The target is a TNase-like domain-containing protein from Flavobacterium.

Target sequence: MKKIIITLIFVLFSAKSIAQDQYKGKVVKILENNVILIKDKKNKLHKVYLAGVKTPSIKQLFYKETNEFLSKEYLNLEVLVRVNSRESNKVYAWLMYGDNKSVYEDLIANGLAWINEKQLRNGFVDQIQYYAKTDKKGIWSLEDKNNPALNNVK

Starting minibinder sequence: QRYFDFDSLSREDIRYLIRLYREYRGSDRERARIVEAKLYYYLRKAKERGDDSIYRLLRRVLAESQ

Structure prediction before any mutation:
């Protein structure tokens, strides 16, 4: 009886995790540049970390600009949340909206974030970043010594 | 709203991206460049997989932008 109850609880917990691998929710707060608070359809709050990108930290140039962009563009927006991974008690997710639009793509395209190569393995984001570099968007307008993407590796 | 598996190379998904590209090219240049980057990615994957029909389709579409 106790084994069955424990197994059922584990299965239900695992089923909830699988069922919430992808869900719709509303962006209700930007906690940090890479940390987003999402309210789902049941009014439950989820803290998610943006997958696929690194963003300027609070001590780096473009921290405030990235925060302002996230707030202006995404607060109160309904998004599709797709969970990428769970690491060190953090949930990393893709936030998608509209017709084939994603938060990480927008950030890279505007030079407000750069590729996290440990999490992104497809090659189209390299082209998006190339356009941002060529256009000197955001962090790519900086001298190399001041650019967070060139001085934030490990 | 339509989202793709990044590793998937389906003809339907590519046609959808082509429609978005053509729409944005006339209305939102920055969005068009994001979709263009995706089309270049699938062009490369089609070449790697030997998918001549998708490869030629994407080459034609990307050549239209000149």
């Amino acid at each position: 009886m106790k084994k069955i109850i424990i197994t059922l609880i584990f299965v239900l917990f695992s089923a909830k995790s699988i069922a919430q691998d992808q869900y719709k929710g509303k962006v209700v707060k930007i906690l940090e540049n890479n940390v987003i608070l999402i309210k789902d359809k049941k009014n439950k709050l989820h803290k998610v970390y943006l997958a696929g990108v690194k963003t300027p930290s609070i001590k780096q140039l473009f921290y405030k600009e990235t925060n302002e962009f996230l707030s202006k563009e995404y607060l109160n927006l309904e998004v599709l949340v797709r969970v990428n991974s769970r690491e060190s008690n953090k949930v990393y997710a893709w936030l998608m909206y509209g017709d084939n639009k994603s938060v990480y793509e927008d950030l890279i395209a505007n030079g407000l974030a750069w590729i996290n190569e440990k999490q992104l393995r497809n090659g189209f984001v390299d082209q998006i970043q190339y356009y941002a570099k060529t256009d000197k968007k955001g962090i790519w307008s900086l001298e190399d010594k001041n650019n967070p993407a060139l001085n934030n590796v490990k | 709203q339509r989202y793709f598996d990044f590793d998937s190379l389906s003809r339907e998904d590519i046609r959808y991206l082509i429609r978005l590209y053509r729409e944005y090219r006339g209305s939102d240049r920055e969005r068009a460049r994001i979709v263009e980057a995706k089309l270049y990615y699938y062009l490369r994957k089609a070449k790697e997989r030997g998918d001549d029909s998708i490869y030629r389709l994407l080459r034609r579409v990307l050549a239209e932008s000149q």

Nothing here comes from measurement: every structure and every effect on binding is predicted.

The first variant, R31L/Y41R, edits the second helix of the starting binder, which serves as the working design. R31 hydrogen-bonds to target Y97, forms a salt bridge with D106 and lies against the like-charged K101, while binder Y41 rests on target G123 and F124. What is the binding outcome of R31L/Y41R?

Prediction: A large reduction. No reliable bound structure emerges. Leucine cannot make arginine's polar bonds, and arginine is probably a poor substitute for a ring beside F124, but either edit could be responsible.

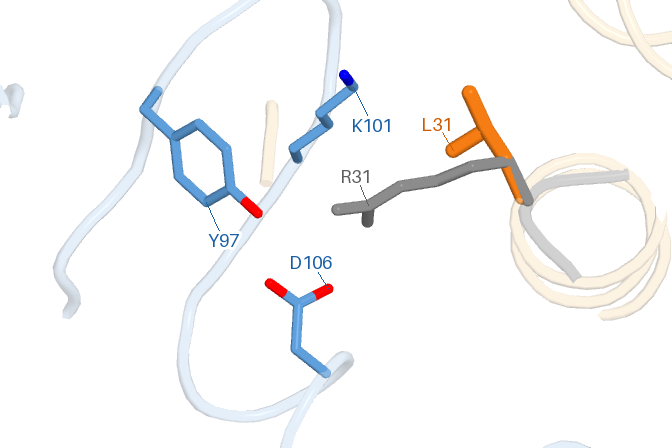
R31L near target Y97, K101 and D106, with the variant overlaid on the earlier pose, the old side chain gray, the new one orange and target residues blue. In every panel, a dashed line is a polar contact in that particular model; only those that persist from model to model count as bonds in the text.

Binder K38, in the second helix, hydrogen-bonds to both the backbone and side chain of target N100, forms a salt bridge with E105 and leans on F124. Following K38R, how does the binder compare with the working design?

Prediction: It binds worse. R38 keeps the E105 and F124 contacts but loses the bonds to N100, and binder E30 now sits near the like-charged target D135. Positive charge alone seems insufficient: arginine's broad, flat tip may not fit where lysine's compact amine does.

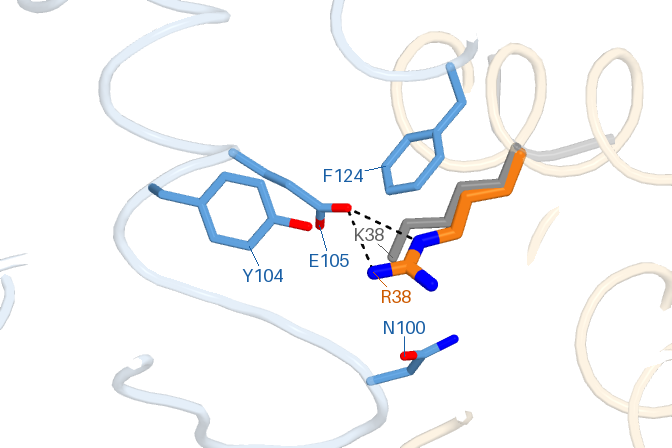
K38R with target N100, Y104, E105 and F124.

K38V puts a short, branched hydrocarbon in place of the same lysine, the partner of target N100, E105 and F124. Does it leave the target bound more firmly than the working design does?

Prediction: No, far less firmly. The complex cannot be modelled with confidence. Valine has neither the reach nor the charge of lysine, so it likely leaves N100 and E105 without their partner.

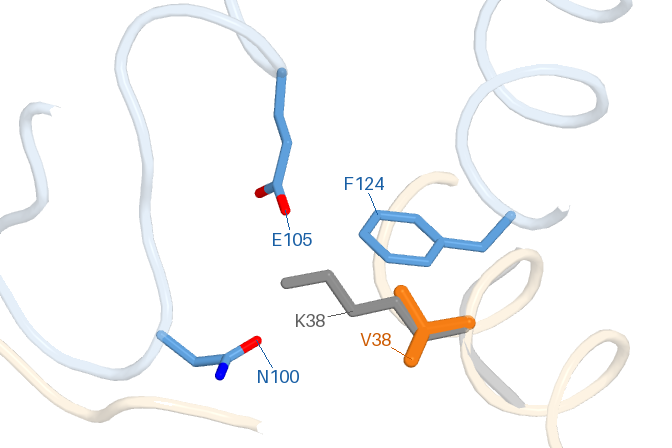
K38V overlaid on the earlier pose, beside target N100, E105 and F124.

Also in the binder's second helix, A37 sits against target Q127, and R44 only grazes target G123. Would the A37K/R44E variant be a stronger or a weaker candidate for binding?

Prediction: Much weaker, it seems, with no dependable placement on the target. A long, charged lysine may be hard to accommodate where alanine lies close to the target helix, although the charge reversal at 44 could also contribute.

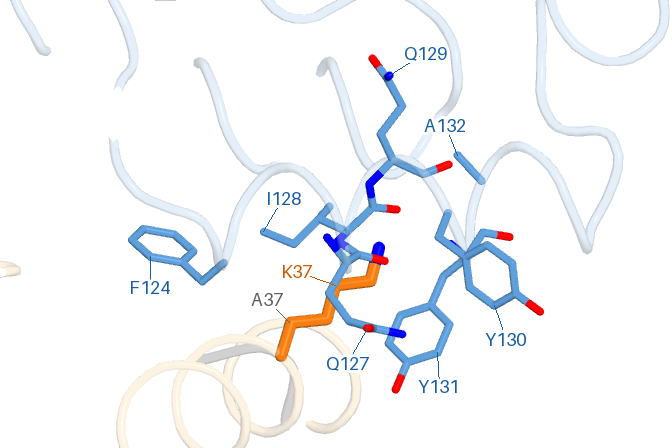
A37K overlaid on the earlier pose, with target F124 and the stretch from Q127 to A132.

Binder E30, early in the second helix, forms a salt bridge with K137 in a target loop. What is the binding outcome of E30I?

Prediction: A large improvement, and this variant becomes the working design. I30 nestles against target A109, N110 and K137. Elsewhere, binder I34 gains contact with target I128, and binder Y16 settles against target D99. Covering this patch with a nonpolar side chain is apparently worth more than the salt bridge, perhaps because water competes for exposed charges and lysine's long stem offers a greasy surface of its own.

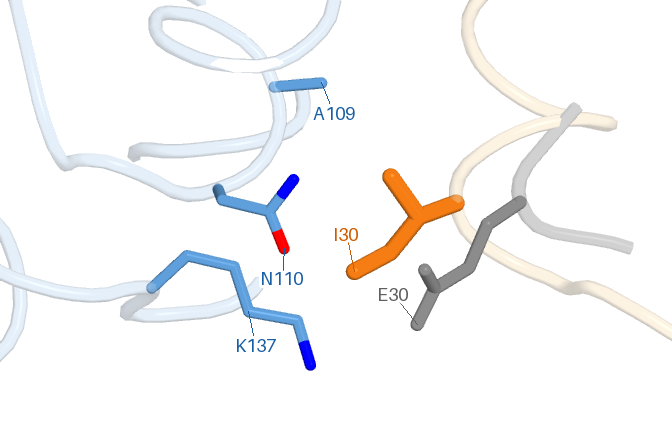
E30I with target A109, N110 and K137.

The new I30 touches target A109, N110 and K137, while binder R33, a turn along the helix, lies on target Y131 and pairs with D135. Following I30Q/R33K, how does the binder compare with the working design?

Prediction: It binds worse. Q30 still touches A109 and hydrogen-bonds to N110, but the K137 contact goes, as does the one between binder I34 and target I128. K33 keeps both of arginine's partners. That points toward the polar residue at 30 as the cost, though the edits are not tested separately.

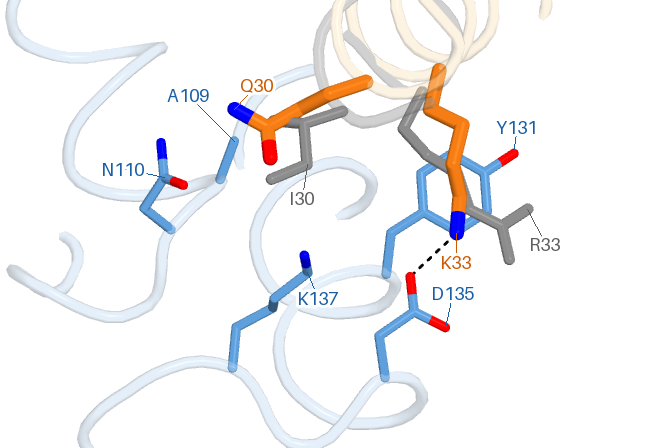
I30Q/R33K with target A109, N110, Y131, D135 and K137.

R2, in the binder's N-terminal loop, makes a backbone-to-backbone hydrogen bond with target N100. Does R2Y leave the target bound more firmly than the working design does?

Prediction: No, about as firmly, and the edit is not kept. Y2 retains the backbone bond and adds another to target G98. Since these bonds use the main chain, the identity of the side chain probably matters little.

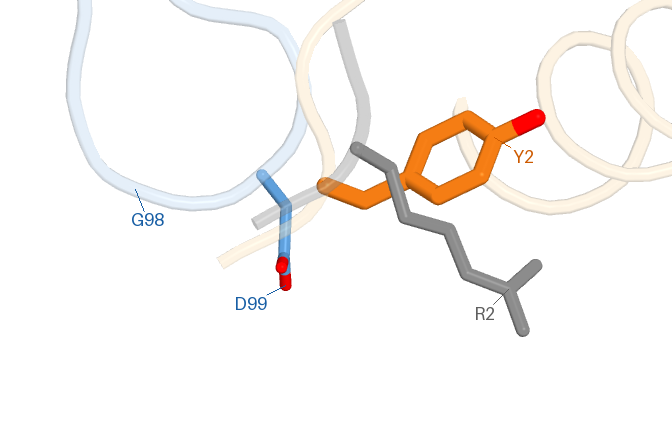
R2Y beside target G98 and D99.

Binder L20, in the first helix, touches target D99. Binder I34, in the second, fits against target E105, A109 and I128. Would the L20Y/I34F variant be a stronger or a weaker candidate?

Prediction: Far weaker, it seems. No convincing bound arrangement is found. Both edits add bulk, and a rigid phenyl ring may overfill the space that isoleucine occupies between the target's helices, but a role for Y20 cannot be excluded.

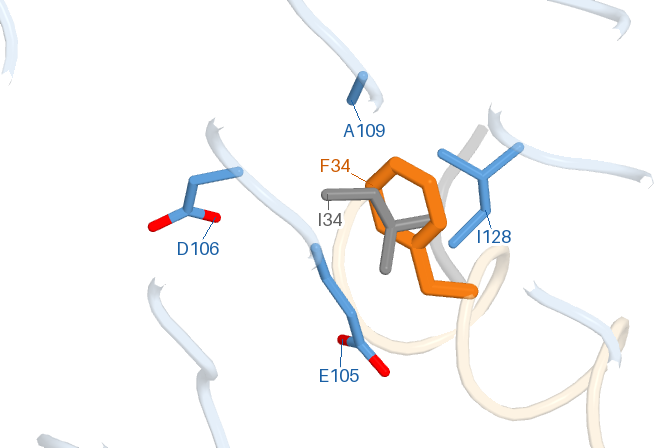
I34F with target E105, D106, A109 and I128.

In the binder's N-terminal loop, Y3 lies across the target strand residues L80 and M96, and F4 rests against target N100. What is the binding outcome of Y3F/F4K?

Prediction: A reduction. F3 keeps M96 but loses L80, K4 finds no lasting partner, and binder F6 comes away from target F124. The loop appears to loosen as a whole, whether from the missing hydroxyl at 3, the flexible charged residue at 4, or both.

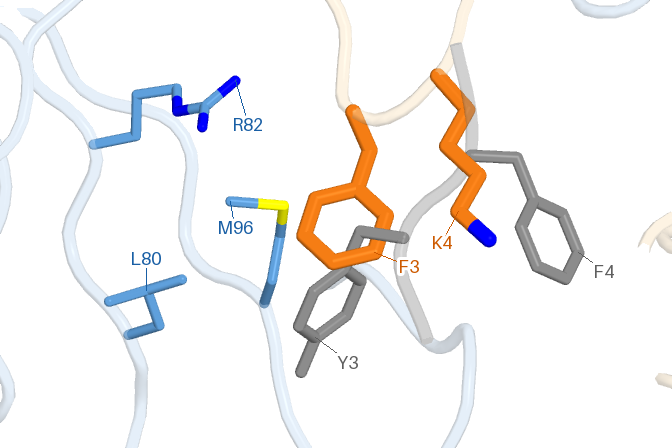
Y3F/F4K near target L80, R82 and M96, with the old binder overlaid on the new pose.

In the same loop, binder F4 contacts target N100 and binder F6 contacts target F124. Following F4V/F6Y, how does the binder compare with the working design?

Prediction: It binds better, and becomes the working design. V4 stays against N100 and adds a hydrogen bond to it through its backbone. Y6 keeps F124 and also hydrogen-bonds to N100. The neighbours adjust: binder Y16 leaves target D99 for N100, and binder K38 gives up its bond to the N100 side chain while keeping the one to the backbone. A closer polar fit around N100 plausibly explains the gain, which belongs to the two edits jointly.

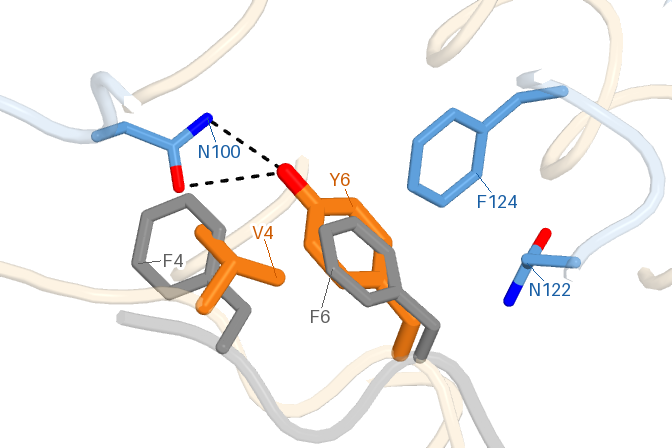
F4V/F6Y with target N100, N122 and F124.

In the second helix, binder E36 lies against target Y131 and hydrogen-bonds to it, and neighbouring A37 meets target Q127. Does E36R/A37K leave the target bound more firmly than the working design does?

Prediction: No, much less firmly, and the bound structure is too uncertain to interpret. Lysine at 37 again accompanies a steep drop, this time with a different companion edit. That strengthens the suspicion of crowding, although reversing the charge at 36 may hurt too.

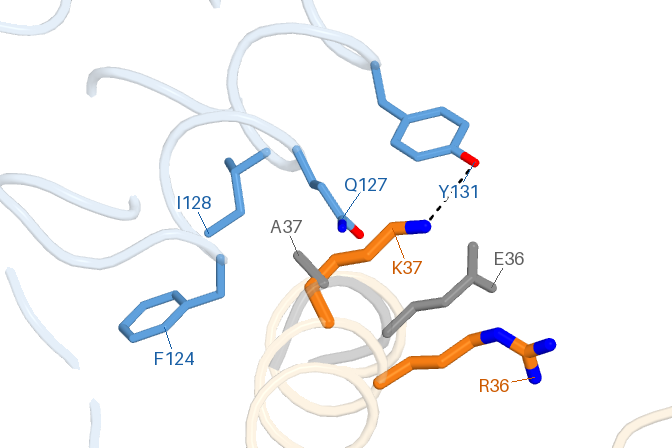
E36R/A37K with target F124, Q127, I128 and Y131.

E36Y changes only that binder glutamate, which both touches and hydrogen-bonds to target Y131. Would this variant be a stronger or a weaker candidate?

Prediction: Weaker, it seems. Y36 still touches Y131, but the hydrogen bond disappears. Binder I30 also loses target N110, while binder Y3 picks up target N100. A carboxylate accepting a bond from the tyrosine hydroxyl probably serves this spot better than a second ring does.

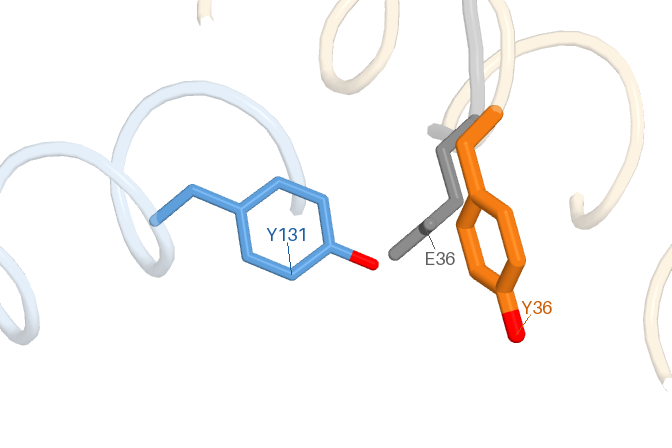
E36Y beside target Y131.

Binder L20 now only brushes target D99 and N100, and binder A37 remains against target Q127. What is the binding outcome of L20E/A37V?

Prediction: A large reduction. E20 hardly reaches target D99 and K101, whereas V37 touches F124, Q127, I128 and Y131. Binder Y16 regains D99, but binder Y3 loses target Y97, R29 loses its salt bridge with D135, and E36 no longer lies against Y131. Valine may be wedging the helices apart, so that added contacts come at the expense of others. Placing an acid near D99 could also be costly.

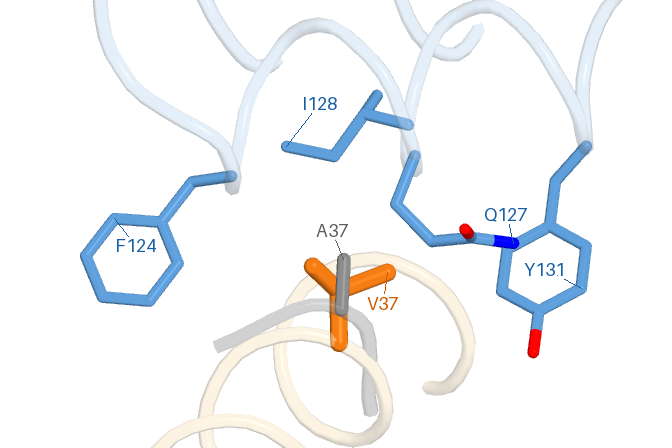
A37V with target F124, Q127, I128 and Y131.

Binder K38 currently bonds to the backbone of target N100, pairs with E105 and leans on F124. Following K38L, how does the binder compare with the working design?

Prediction: It binds far worse, and no trustworthy complex results. Leucine could in principle contact F124, but it offers nothing to N100 or E105. Taken with valine and arginine, this suggests that the site needs both a positive charge and lysine's slender shape.

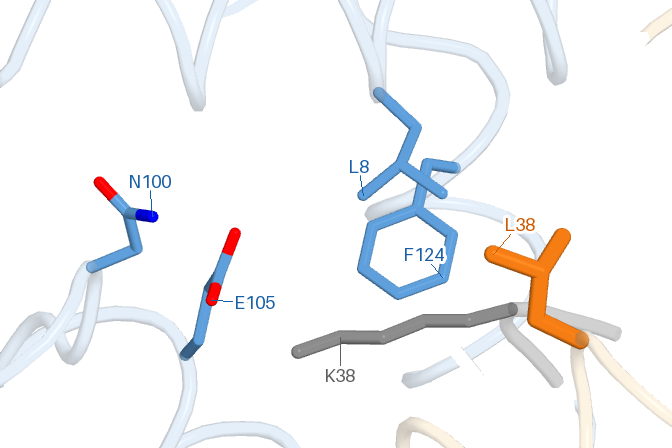
K38L with target L8, N100, E105 and F124.

Binder R29, early in the second helix, forms a salt bridge with target D135, and binder A37 adjoins target Q127. Does R29A/A37H leave the target bound more firmly than the working design does?

Prediction: No, far less firmly. A29 makes no stable contact, and H37 presses against target Q127, I128 and Y131. Binder L20 gains contact with target D99, but binder I30 loses A109, N110 and K137 altogether. Either the missing salt bridge or the added bulk could lift this end of the helix. Every larger residue at 37 accompanies a large predicted loss, though always alongside another edit.

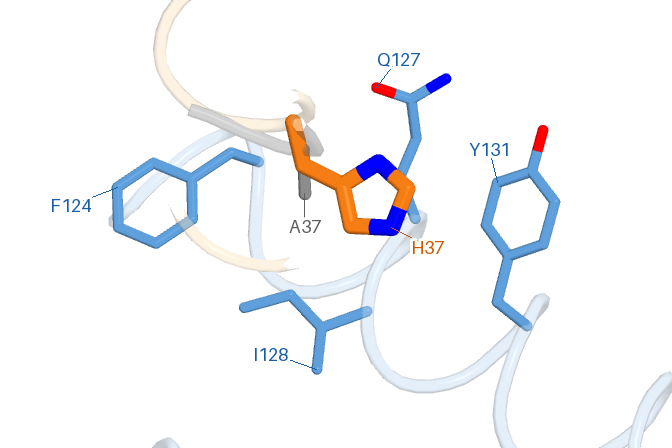
A37H with target F124, Q127, I128 and Y131.

Q1, at the binder's N-terminal tip, touches target G98. Would the Q1M variant be a stronger or a weaker candidate?

Prediction: Neither; it seems about equivalent, and the edit is not kept. M1 touches G98 as glutamine does, suggesting that this contact depends little on polarity.

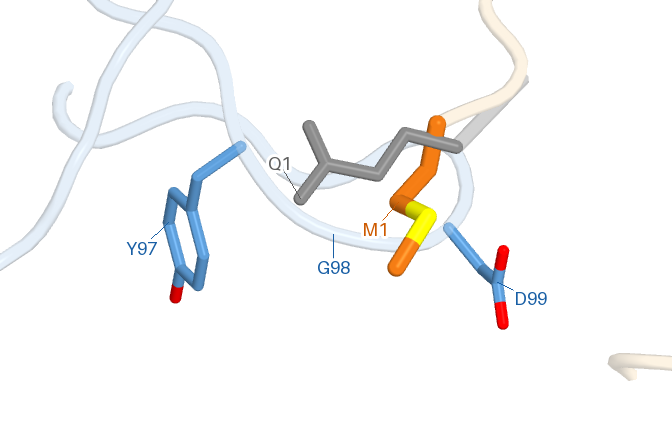
Q1M with target Y97, G98 and D99.

The best design overall carries F4V, F6Y and E30I. It is predicted to bind far better than the starting design, with a confidently modelled interface.

Final sequence: QRYVDYDSLSREDIRYLIRLYREYRGSDRIRARIVEAKLYYYLRKAKERGDDSIYRLLRRVLAESQ

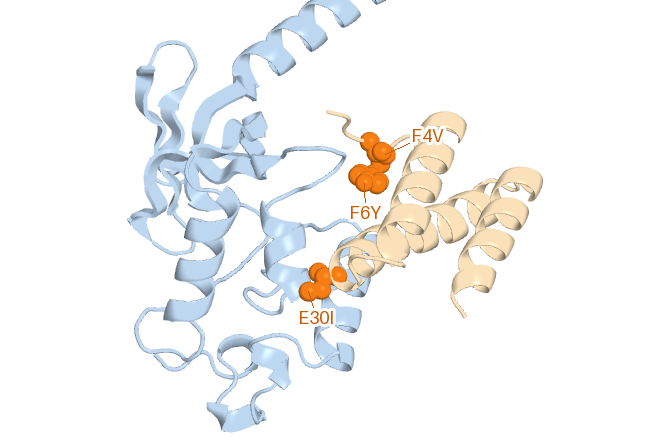
The whole final complex, with the target pale blue, the binder pale orange and the side chains that differ from the start as orange spheres.

For this target, the predictions favor a binder helix with a nonpolar centre and well-placed polar partners around it. Isoleucine at binder position 30 covers target A109, N110 and K137, and lysine at 38 links target N100, E105 and F124. These preferences have the clearest support, along with glutamate over tyrosine at 36, facing target Y131. Paired edits suggest, less directly, keeping alanine at 37, isoleucine at 34, an aromatic ring at 41 against target F124, and arginines at 29 and 31 for target D135 and D106.

In the binder's N-terminal loop, the predictions favor tyrosine at 3 over target L80 and M96, with valine at 4 and tyrosine at 6 together engaging target N100. Positions 1 and 2 tolerate the substitutions tried. The changes to avoid are replacing K38, putting a polar residue at 30 and, more tentatively, adding bulk at 34 or 37, or a lysine at 4.